Researcher: The target is a DUF6483 family protein from Eubacteriales: MGLFYKQKQDKFLDFESLSGDDMIYIVLKKLVAEGKFNEGENFLFEEAKKNITPRVFNIGTWFYETLNEKEDEELLKANFTREEIEDGLKDFKKIFKAMNK

The starting nanobody, numbered sequentially along its chain, is: EVQLQASGGGLVQPGGSLRLSCAASGIKSRFNFMSWYRQAPGKQREVVATINNFGFTLYQDSVEGRFTISRDMAKNTVYLQMNSLKPEDTAVYFCNAVLFKDGEVDYWGQGTQVTVSS

Modelled complex:
Amino acid sequence: MGLFYKQKQDKFLDFESLSGDDMIYIVLKKLVAEGKFNEGENFLFEEAKKNITPRVFNIGTWFYETLNEKEDEELLKANFTREEIEDGLKDFKKIFKAMNK
Amino acid sequence: EVQLQASGGGLVQPGGSLRLSCAASGIKSRFNFMSWYRQAPGKQREVVATINNFGFTLYQDSVEGRFTISRDMAKNTVYLQMNSLKPEDTAVYFCNAVLFKDGEVDYWGQGTQVTVSS
């Protein structure tokens, strides 16, 4: 009885059992589309502290490069700046220095 | 059909060098990132290096300074230059490529054997 409730989901996995990394990209893409750049950055850092993986690294660099392609006016509407893109990416990469260890 | 073809493995003495290649065919899109993994007998597969469309790289600590990941965007190809090889680098090396889309898609190549032995 209890063993069946603890078994891994079937081969047609629901969205919440796929991968935490998959959910990170989907959430960040939505936040960026909504102009919620600070919320996206906060979410990214919280998830990176939990999952130091190549996928999370590449999602985070995608996030900052996507913001870097935006016009200054769009960044300013979201209370974000080019300086924060540079500083945020620098700080983000520091989290992944531990992966080298 | 999308295929990743890894090549360049072989037998080499300690301190030697090899260059691995992984070419993608059957797809027009550029992958968001590509990675090399390796697996020694009886061990779990582990990441070796990753590179993305922006040129950012990340390496496993044990290979940093000795291995260099690079890619040719026009050929949809990733490379791993392996220098100063050690016996502990002996493994089957696999390439991986990822597209970011709804339901993210991973592609895996067949492995290429690297053996570092006297």

Modeller: Every structure and binding outcome here is predicted by computation rather than measured.

Researcher: What does T50I+T57M+D106Y do? In CDR2, Thr50 contacts the target's Pro54 and hydrogen-bonds to Asn58, while Thr57 grazes its Phe57. In CDR3, Asp106 forms a salt bridge with target Arg55.

Modeller: This variant is strongly disfavored by the calculation and has no reliable binding position. Losing both a hydroxyl and a charge pair may contribute, but the three effects can't be separated. The starting design remains the baseline.

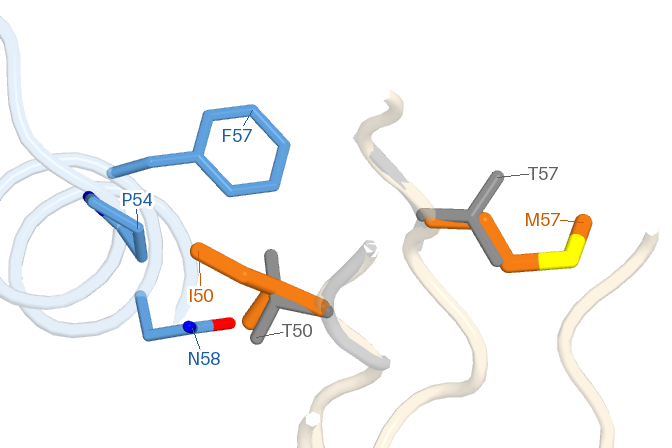
T50I and T57M laid onto the earlier pose near target Pro54, Phe57 and Asn58, with old side chains gray, new ones orange and target residues blue. Only one of the repeated predictions is pictured each time, with dashes for its possible hydrogen bonds; the text goes by what most predictions agree on, which may be fewer bonds.

Researcher: And F54Y? Phe54, in CDR2, rests against the target's Trp62 and Glu65.

Modeller: It ties with the baseline in silico and isn't kept. Tyrosine retains both contacts, though binder Phe56 loses target Leu89. The ring seems to do the same job with or without a hydroxyl.

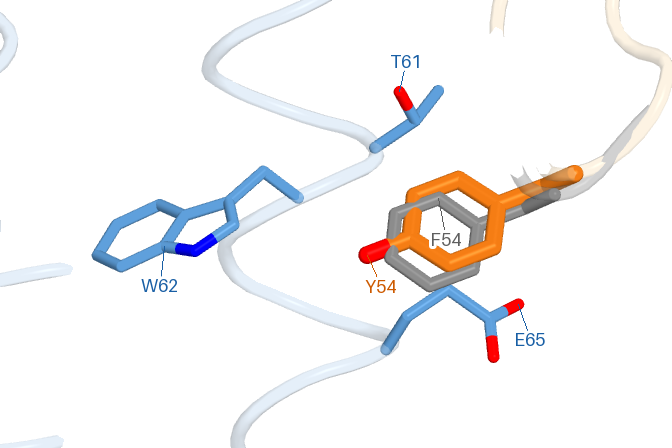
F54Y beside target Thr61, Trp62 and Glu65.

Researcher: What about N52D? Asn52, also in CDR2, hydrogen-bonds to the target's Asn58 and Thr61.

Modeller: It underperforms badly in silico, and its placement is uncertain. Aspartate has a similar shape but adds a charge and cannot donate a hydrogen bond, which may matter among these particular neighboring side chains.

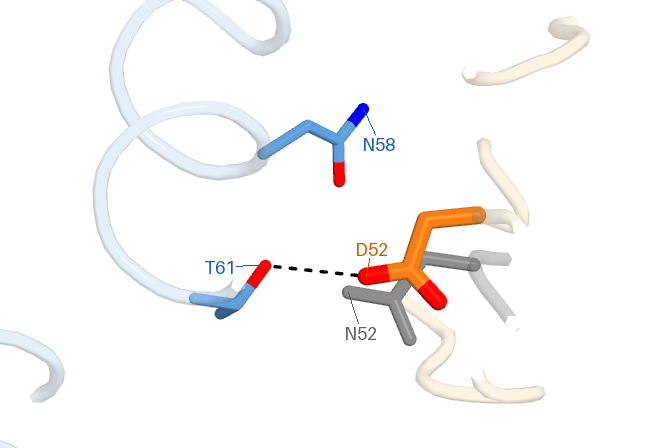
N52D with target Asn58 and Thr61.

Researcher: Take F54M+V98G+K101A. Phe54 lies against target Trp62 and Glu65, while in CDR3 Val98 brushes the target's Arg55 and Lys101 its Tyr25.

Modeller: The calculation disfavors it and gives no dependable pose. Methionine removes a flat ring, and glycine could loosen the base of CDR3, but neither is tested alone here.

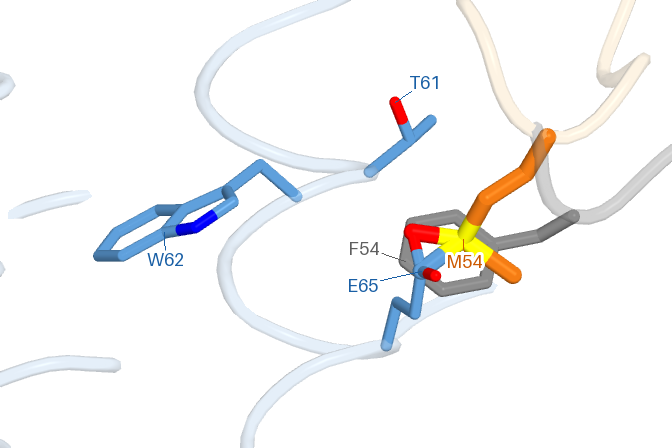
F54M near target Thr61, Trp62 and Glu65.

Researcher: How does F33T+F56L+D106Y fare? Phe33, in CDR1, contacts target Arg55 and Asn58. Phe56, in CDR2, spans the target's Phe57, Thr61, Glu65 and Leu89, and Asp106 pairs with its Arg55.

Modeller: It comes out level in silico, so the baseline stands. The binder shifts: Thr33 meets target Phe57, Asn58 and Thr61, hydrogen-bonding to Asn58, while Leu56 reaches Leu89 and Lys93. Tyr106 only skims the target. Binder Thr50 and Asn52 lose their bonds to target Asn58 but settle against Phe57. Gains apparently offset losses, so neither replaced ring nor the salt bridge looks indispensable.

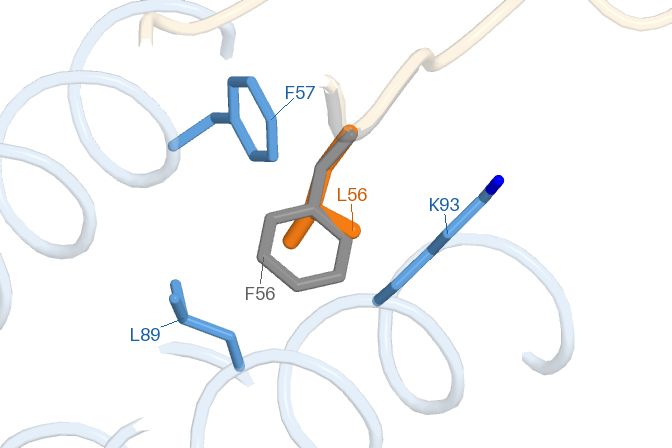
F56L, with the old binder laid onto the new pose, near target Phe57, Leu89 and Lys93.

Researcher: What happens with V98P? Val98 has only a glancing contact with target Arg55.

Modeller: It is heavily disfavored by the calculation, with no trustworthy placement. So light a contact doesn't explain that. Proline restricts the backbone and lacks an amide hydrogen, so it may distort the strand leading into CDR3.

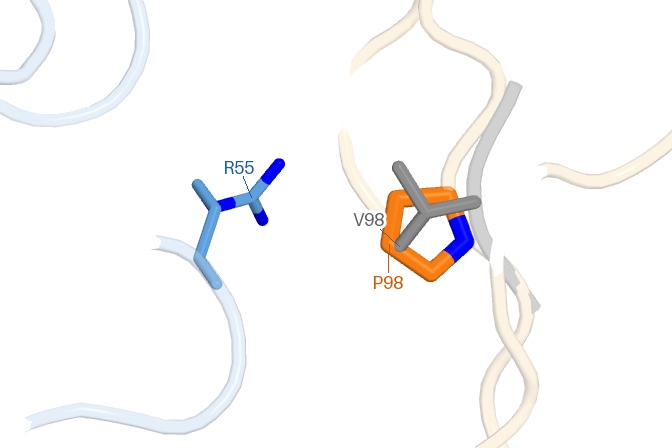
V98P laid onto the earlier pose beside target Arg55.

Researcher: And F33L+N52R+F100L? Phe33 touches target Arg55 and Asn58, and Asn52 bonds to Asn58 and Thr61. Phe100, in CDR3, nestles among the target's Tyr25, Ile59 and Trp62.

Modeller: This underperforms by a wide margin in silico, leaving the pose unresolved. Arginine may be too long for a site suited to short polar groups, and leucine may fill Phe100's hydrophobic niche poorly. The blame can't be assigned to one substitution.

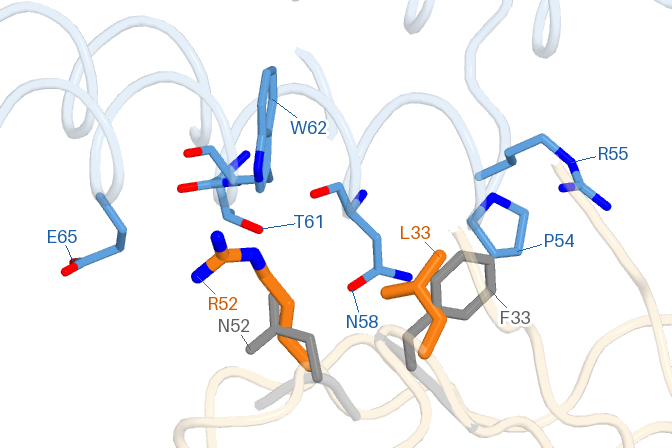
N52R and F33L laid onto the earlier pose among target Pro54, Arg55, Asn58, Thr61, Trp62 and Glu65.

Researcher: Consider F56W+L58A+D106Q. Phe56 covers target Phe57, Thr61, Glu65 and Leu89. Leu58, in CDR2, sits against the target's Phe57, Phe96 and Met99, and Asp106 pairs with Arg55.

Modeller: The calculation strongly disfavors it and cannot place it reliably. Tryptophan could crowd its site, alanine would leave a hydrophobic patch uncovered, and glutamine cannot form the salt bridge. Any of these might contribute.

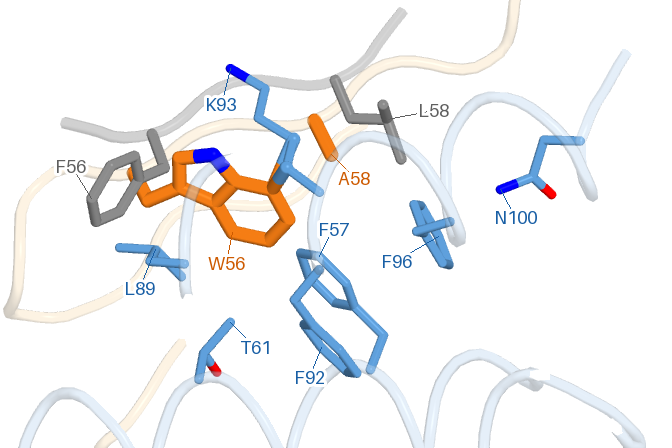
F56W and L58A near target Phe57, Thr61, Leu89, Phe92, Lys93, Phe96 and Asn100.

Researcher: What of F56N+K101A+G103T? Phe56 has that same spread from target Phe57 to Leu89, Lys101 grazes the target's Tyr25, and Gly103, in CDR3, makes no lasting contact.

Modeller: It outperforms in silico and becomes the baseline. Asn56 keeps target Phe57 and Thr61 and hydrogen-bonds to Lys93. The backbone of Ala101 bonds to target Tyr25 and Lys29, and Thr103 brushes Tyr25 and Ile26. Binder Phe54 loses target Trp62, and binder Asp102 loses its salt bridge to Lys29. The new hydrogen bonds plausibly outweigh those losses, though the credit belongs to the set.

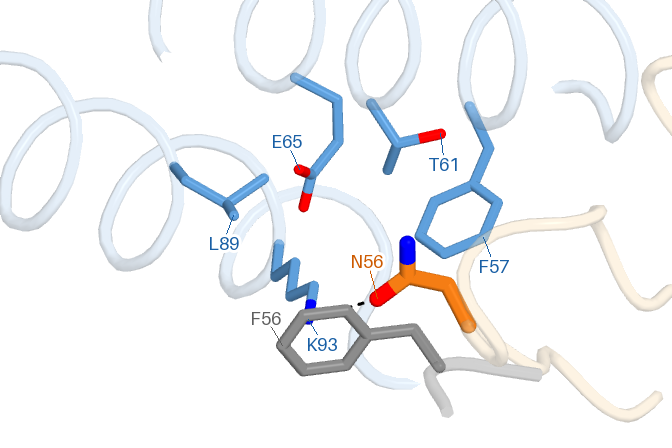
F56N with target Phe57, Thr61, Glu65, Leu89 and Lys93.

Researcher: How about F33L+L58I+Y59S? Phe33 contacts target Arg55 and Asn58, Leu58 covers the target's Phe57, Phe96 and Met99, and neighboring Tyr59 just reaches Met99.

Modeller: It underperforms the new baseline severely in silico, without a credible pose. Isoleucine branches closer to the backbone than leucine and may fit that patch less well, although either other substitution could be responsible.

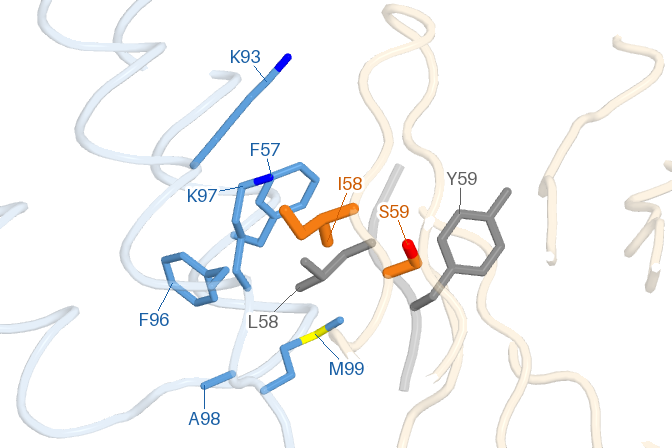
L58I and Y59S near target Phe57, Lys93, Phe96, Lys97, Ala98 and Met99.

Researcher: And E104I? Glu104, in CDR3, lies against target Tyr25 and Arg55 and forms a salt bridge with the arginine. It is also near the target's negatively charged Asp22.

Modeller: This is favored by the calculation and carried forward. Ile104 contacts target Asp22, Tyr25, Arg55 and Ile59. Removing the charge repulsion and adding hydrophobic contact seem worth more than the salt bridge. As a lone substitution, it can take the credit.

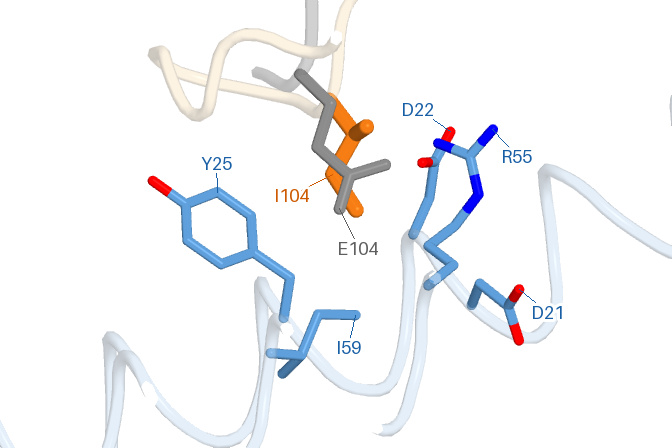
E104I among target Asp21, Asp22, Tyr25, Arg55 and Ile59.

Researcher: What does F54M do by itself? In this baseline, Phe54 rests on target Glu65.

Modeller: It underperforms in silico. Methionine touches target Thr61 as well as Glu65, but the binder shifts and its Asn56 loses Thr61. A rigid ring may hold CDR2 in place better than a flexible chain, which would also fit tyrosine's neutral result.

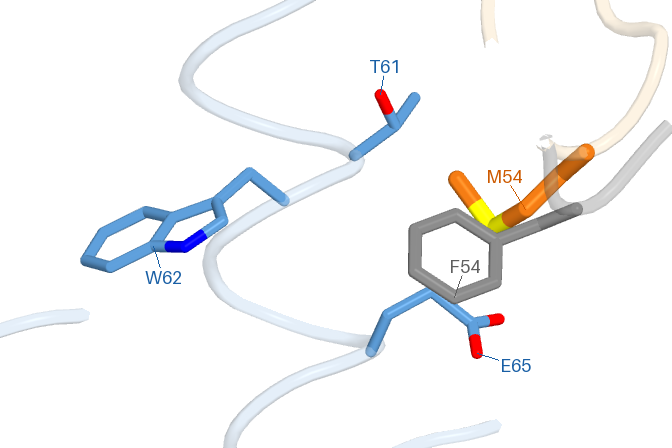
F54M alongside target Thr61, Trp62 and Glu65.

Researcher: Take F33L+F54I+L58N. Phe33 meets target Arg55 and Asn58, Phe54 meets Glu65, and Leu58 meets the target's Phe57, Phe96 and Met99.

Modeller: That combination is sharply disfavored by the calculation. In a shifted pose, Leu33 keeps only target Asn58, Ile54 has no steady partner, and the binder's new Asn58 keeps only Phe96. Binder Thr50 and Asn52 lose their bonds to target Asn58, and Asn56 loses Thr61. Reduced hydrophobic contact at both ends of this CDR2 stretch may unseat it.

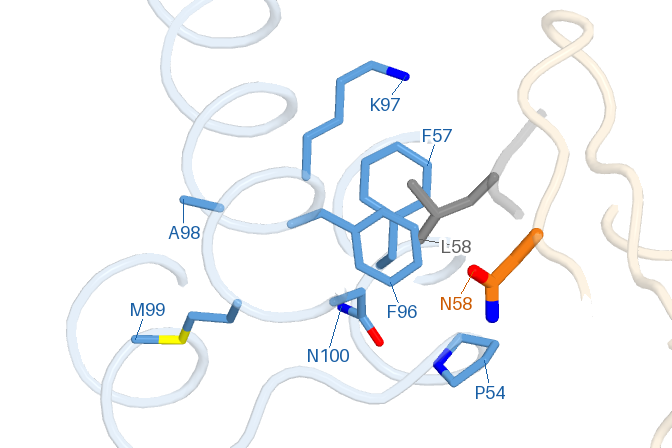
L58N near target Pro54, Phe57, Phe96, Lys97, Ala98, Met99 and Asn100.

Researcher: What about N32D+F33V+N52D? Asn32, in CDR1, skims target Trp62. Phe33 contacts the target's Arg55 and Asn58, and Asn52 bonds to its Asn58 and Thr61.

Modeller: The variant outperforms in silico, and all three substitutions enter the baseline. Asp32 has no lasting contact, Val33 touches target Asn58, and Asp52 keeps the bond to Thr61. Binder Phe100 gains a backbone bond to target Tyr25, while binder Thr50 loses Pro54. N52D alone was strongly disfavored in the starting design, so its effect appears to depend on context. The smaller Val33 may make room for it, but the earlier retained changes could matter too.

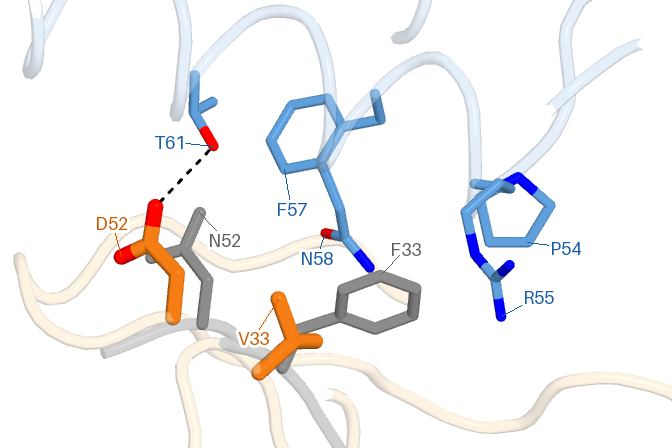
F33V and N52D with target Pro54, Arg55, Phe57, Asn58 and Thr61.

Researcher: And F100L+D102Y+T103S? Phe100 now contacts target Tyr25, Asn58, Ile59 and Trp62, with that backbone bond to Tyr25. Asp102's backbone bonds to target Lys29, and Thr103 brushes Tyr25 and Ile26.

Modeller: It underperforms drastically in silico, and no pose is dependable. Both variants containing F100L fare very poorly, suggesting that the ring matters, although each carries other substitutions.

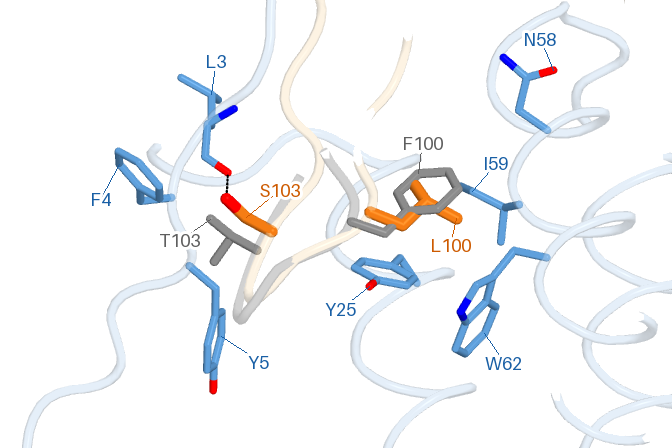
F100L and T103S near target Leu3, Phe4, Tyr5, Tyr25, Asn58, Ile59 and Trp62.

Researcher: How does V33I+F54R+T103I fare? Val33 touches target Asn58, Phe54 rests on Glu65, and Thr103 lightly meets the target's Tyr25 and Ile26.

Modeller: The calculation disfavors it. Ile33 keeps target Asn58, Arg54 lies against Glu65 without forming a salt bridge, and Ile103 grazes only Tyr25. Binder Phe100 loses its backbone bond to Tyr25. That loss or the missing ring at 54 could explain the decline.

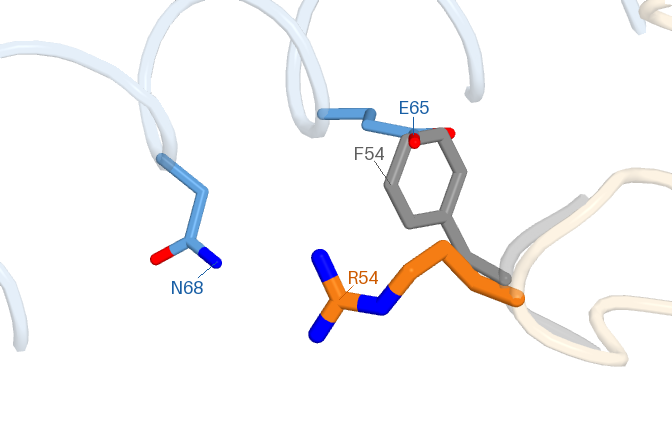
F54R, with the old binder laid onto the new pose, beside target Glu65 and Asn68.

Researcher: Which design comes out best overall?

Modeller: The one carrying N32D+F33V+N52D+F56N+K101A+G103T+E104I. It far outperforms the starting design in silico, and its interface is predicted with confidence.

Its sequence is: EVQLQASGGGLVQPGGSLRLSCAASGIKSRFDVMSWYRQAPGKQREVVATIDNFGNTLYQDSVEGRFTISRDMAKNTVYLQMNSLKPEDTAVYFCNAVLFADTIVDYWGQGTQVTVSS

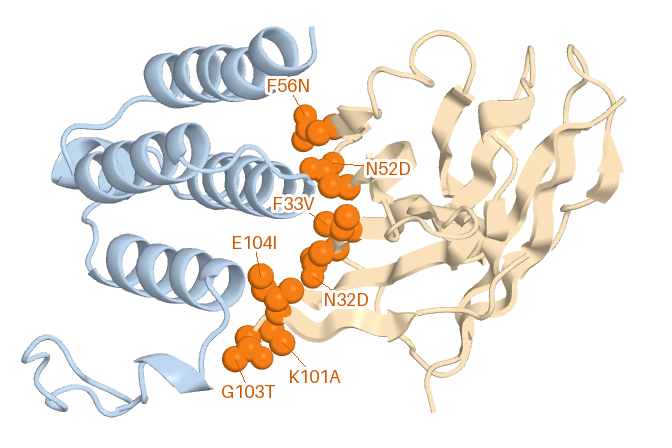
The whole final complex, with the target pale blue, the binder pale orange and side chains that differ from the start as orange spheres.

Researcher: So what does this target want from a binder?

Modeller: The predictions favor hydrophobic contacts supported by hydrogen bonds from short side chains and the backbone. In CDR3, that means Phe100 against target Tyr25, Ile59 and Trp62, isoleucine at 104 instead of an acid near target Asp22, and backbone bonds from binder positions 100 to 102 to target Tyr25 and Lys29. Binder Asp106 retains a salt bridge to Arg55, though it may be replaceable.

In CDR2, they favor an aromatic ring at 54 against target Glu65 and leucine at 58 against target Phe57 and Phe96. Short polar residues at 50, 52 and 56 bond to the target's Asn58, Thr61 and Lys93, respectively. In CDR1, valine suits position 33 in the final combination.

The clearest things to avoid are proline at binder position 98, methionine at 54, and aspartate at 52 in the otherwise unchanged starting design. Variants with leucine at 33 or 100, or without Leu58, are all strongly disfavored too, but those warnings rest on combined substitutions.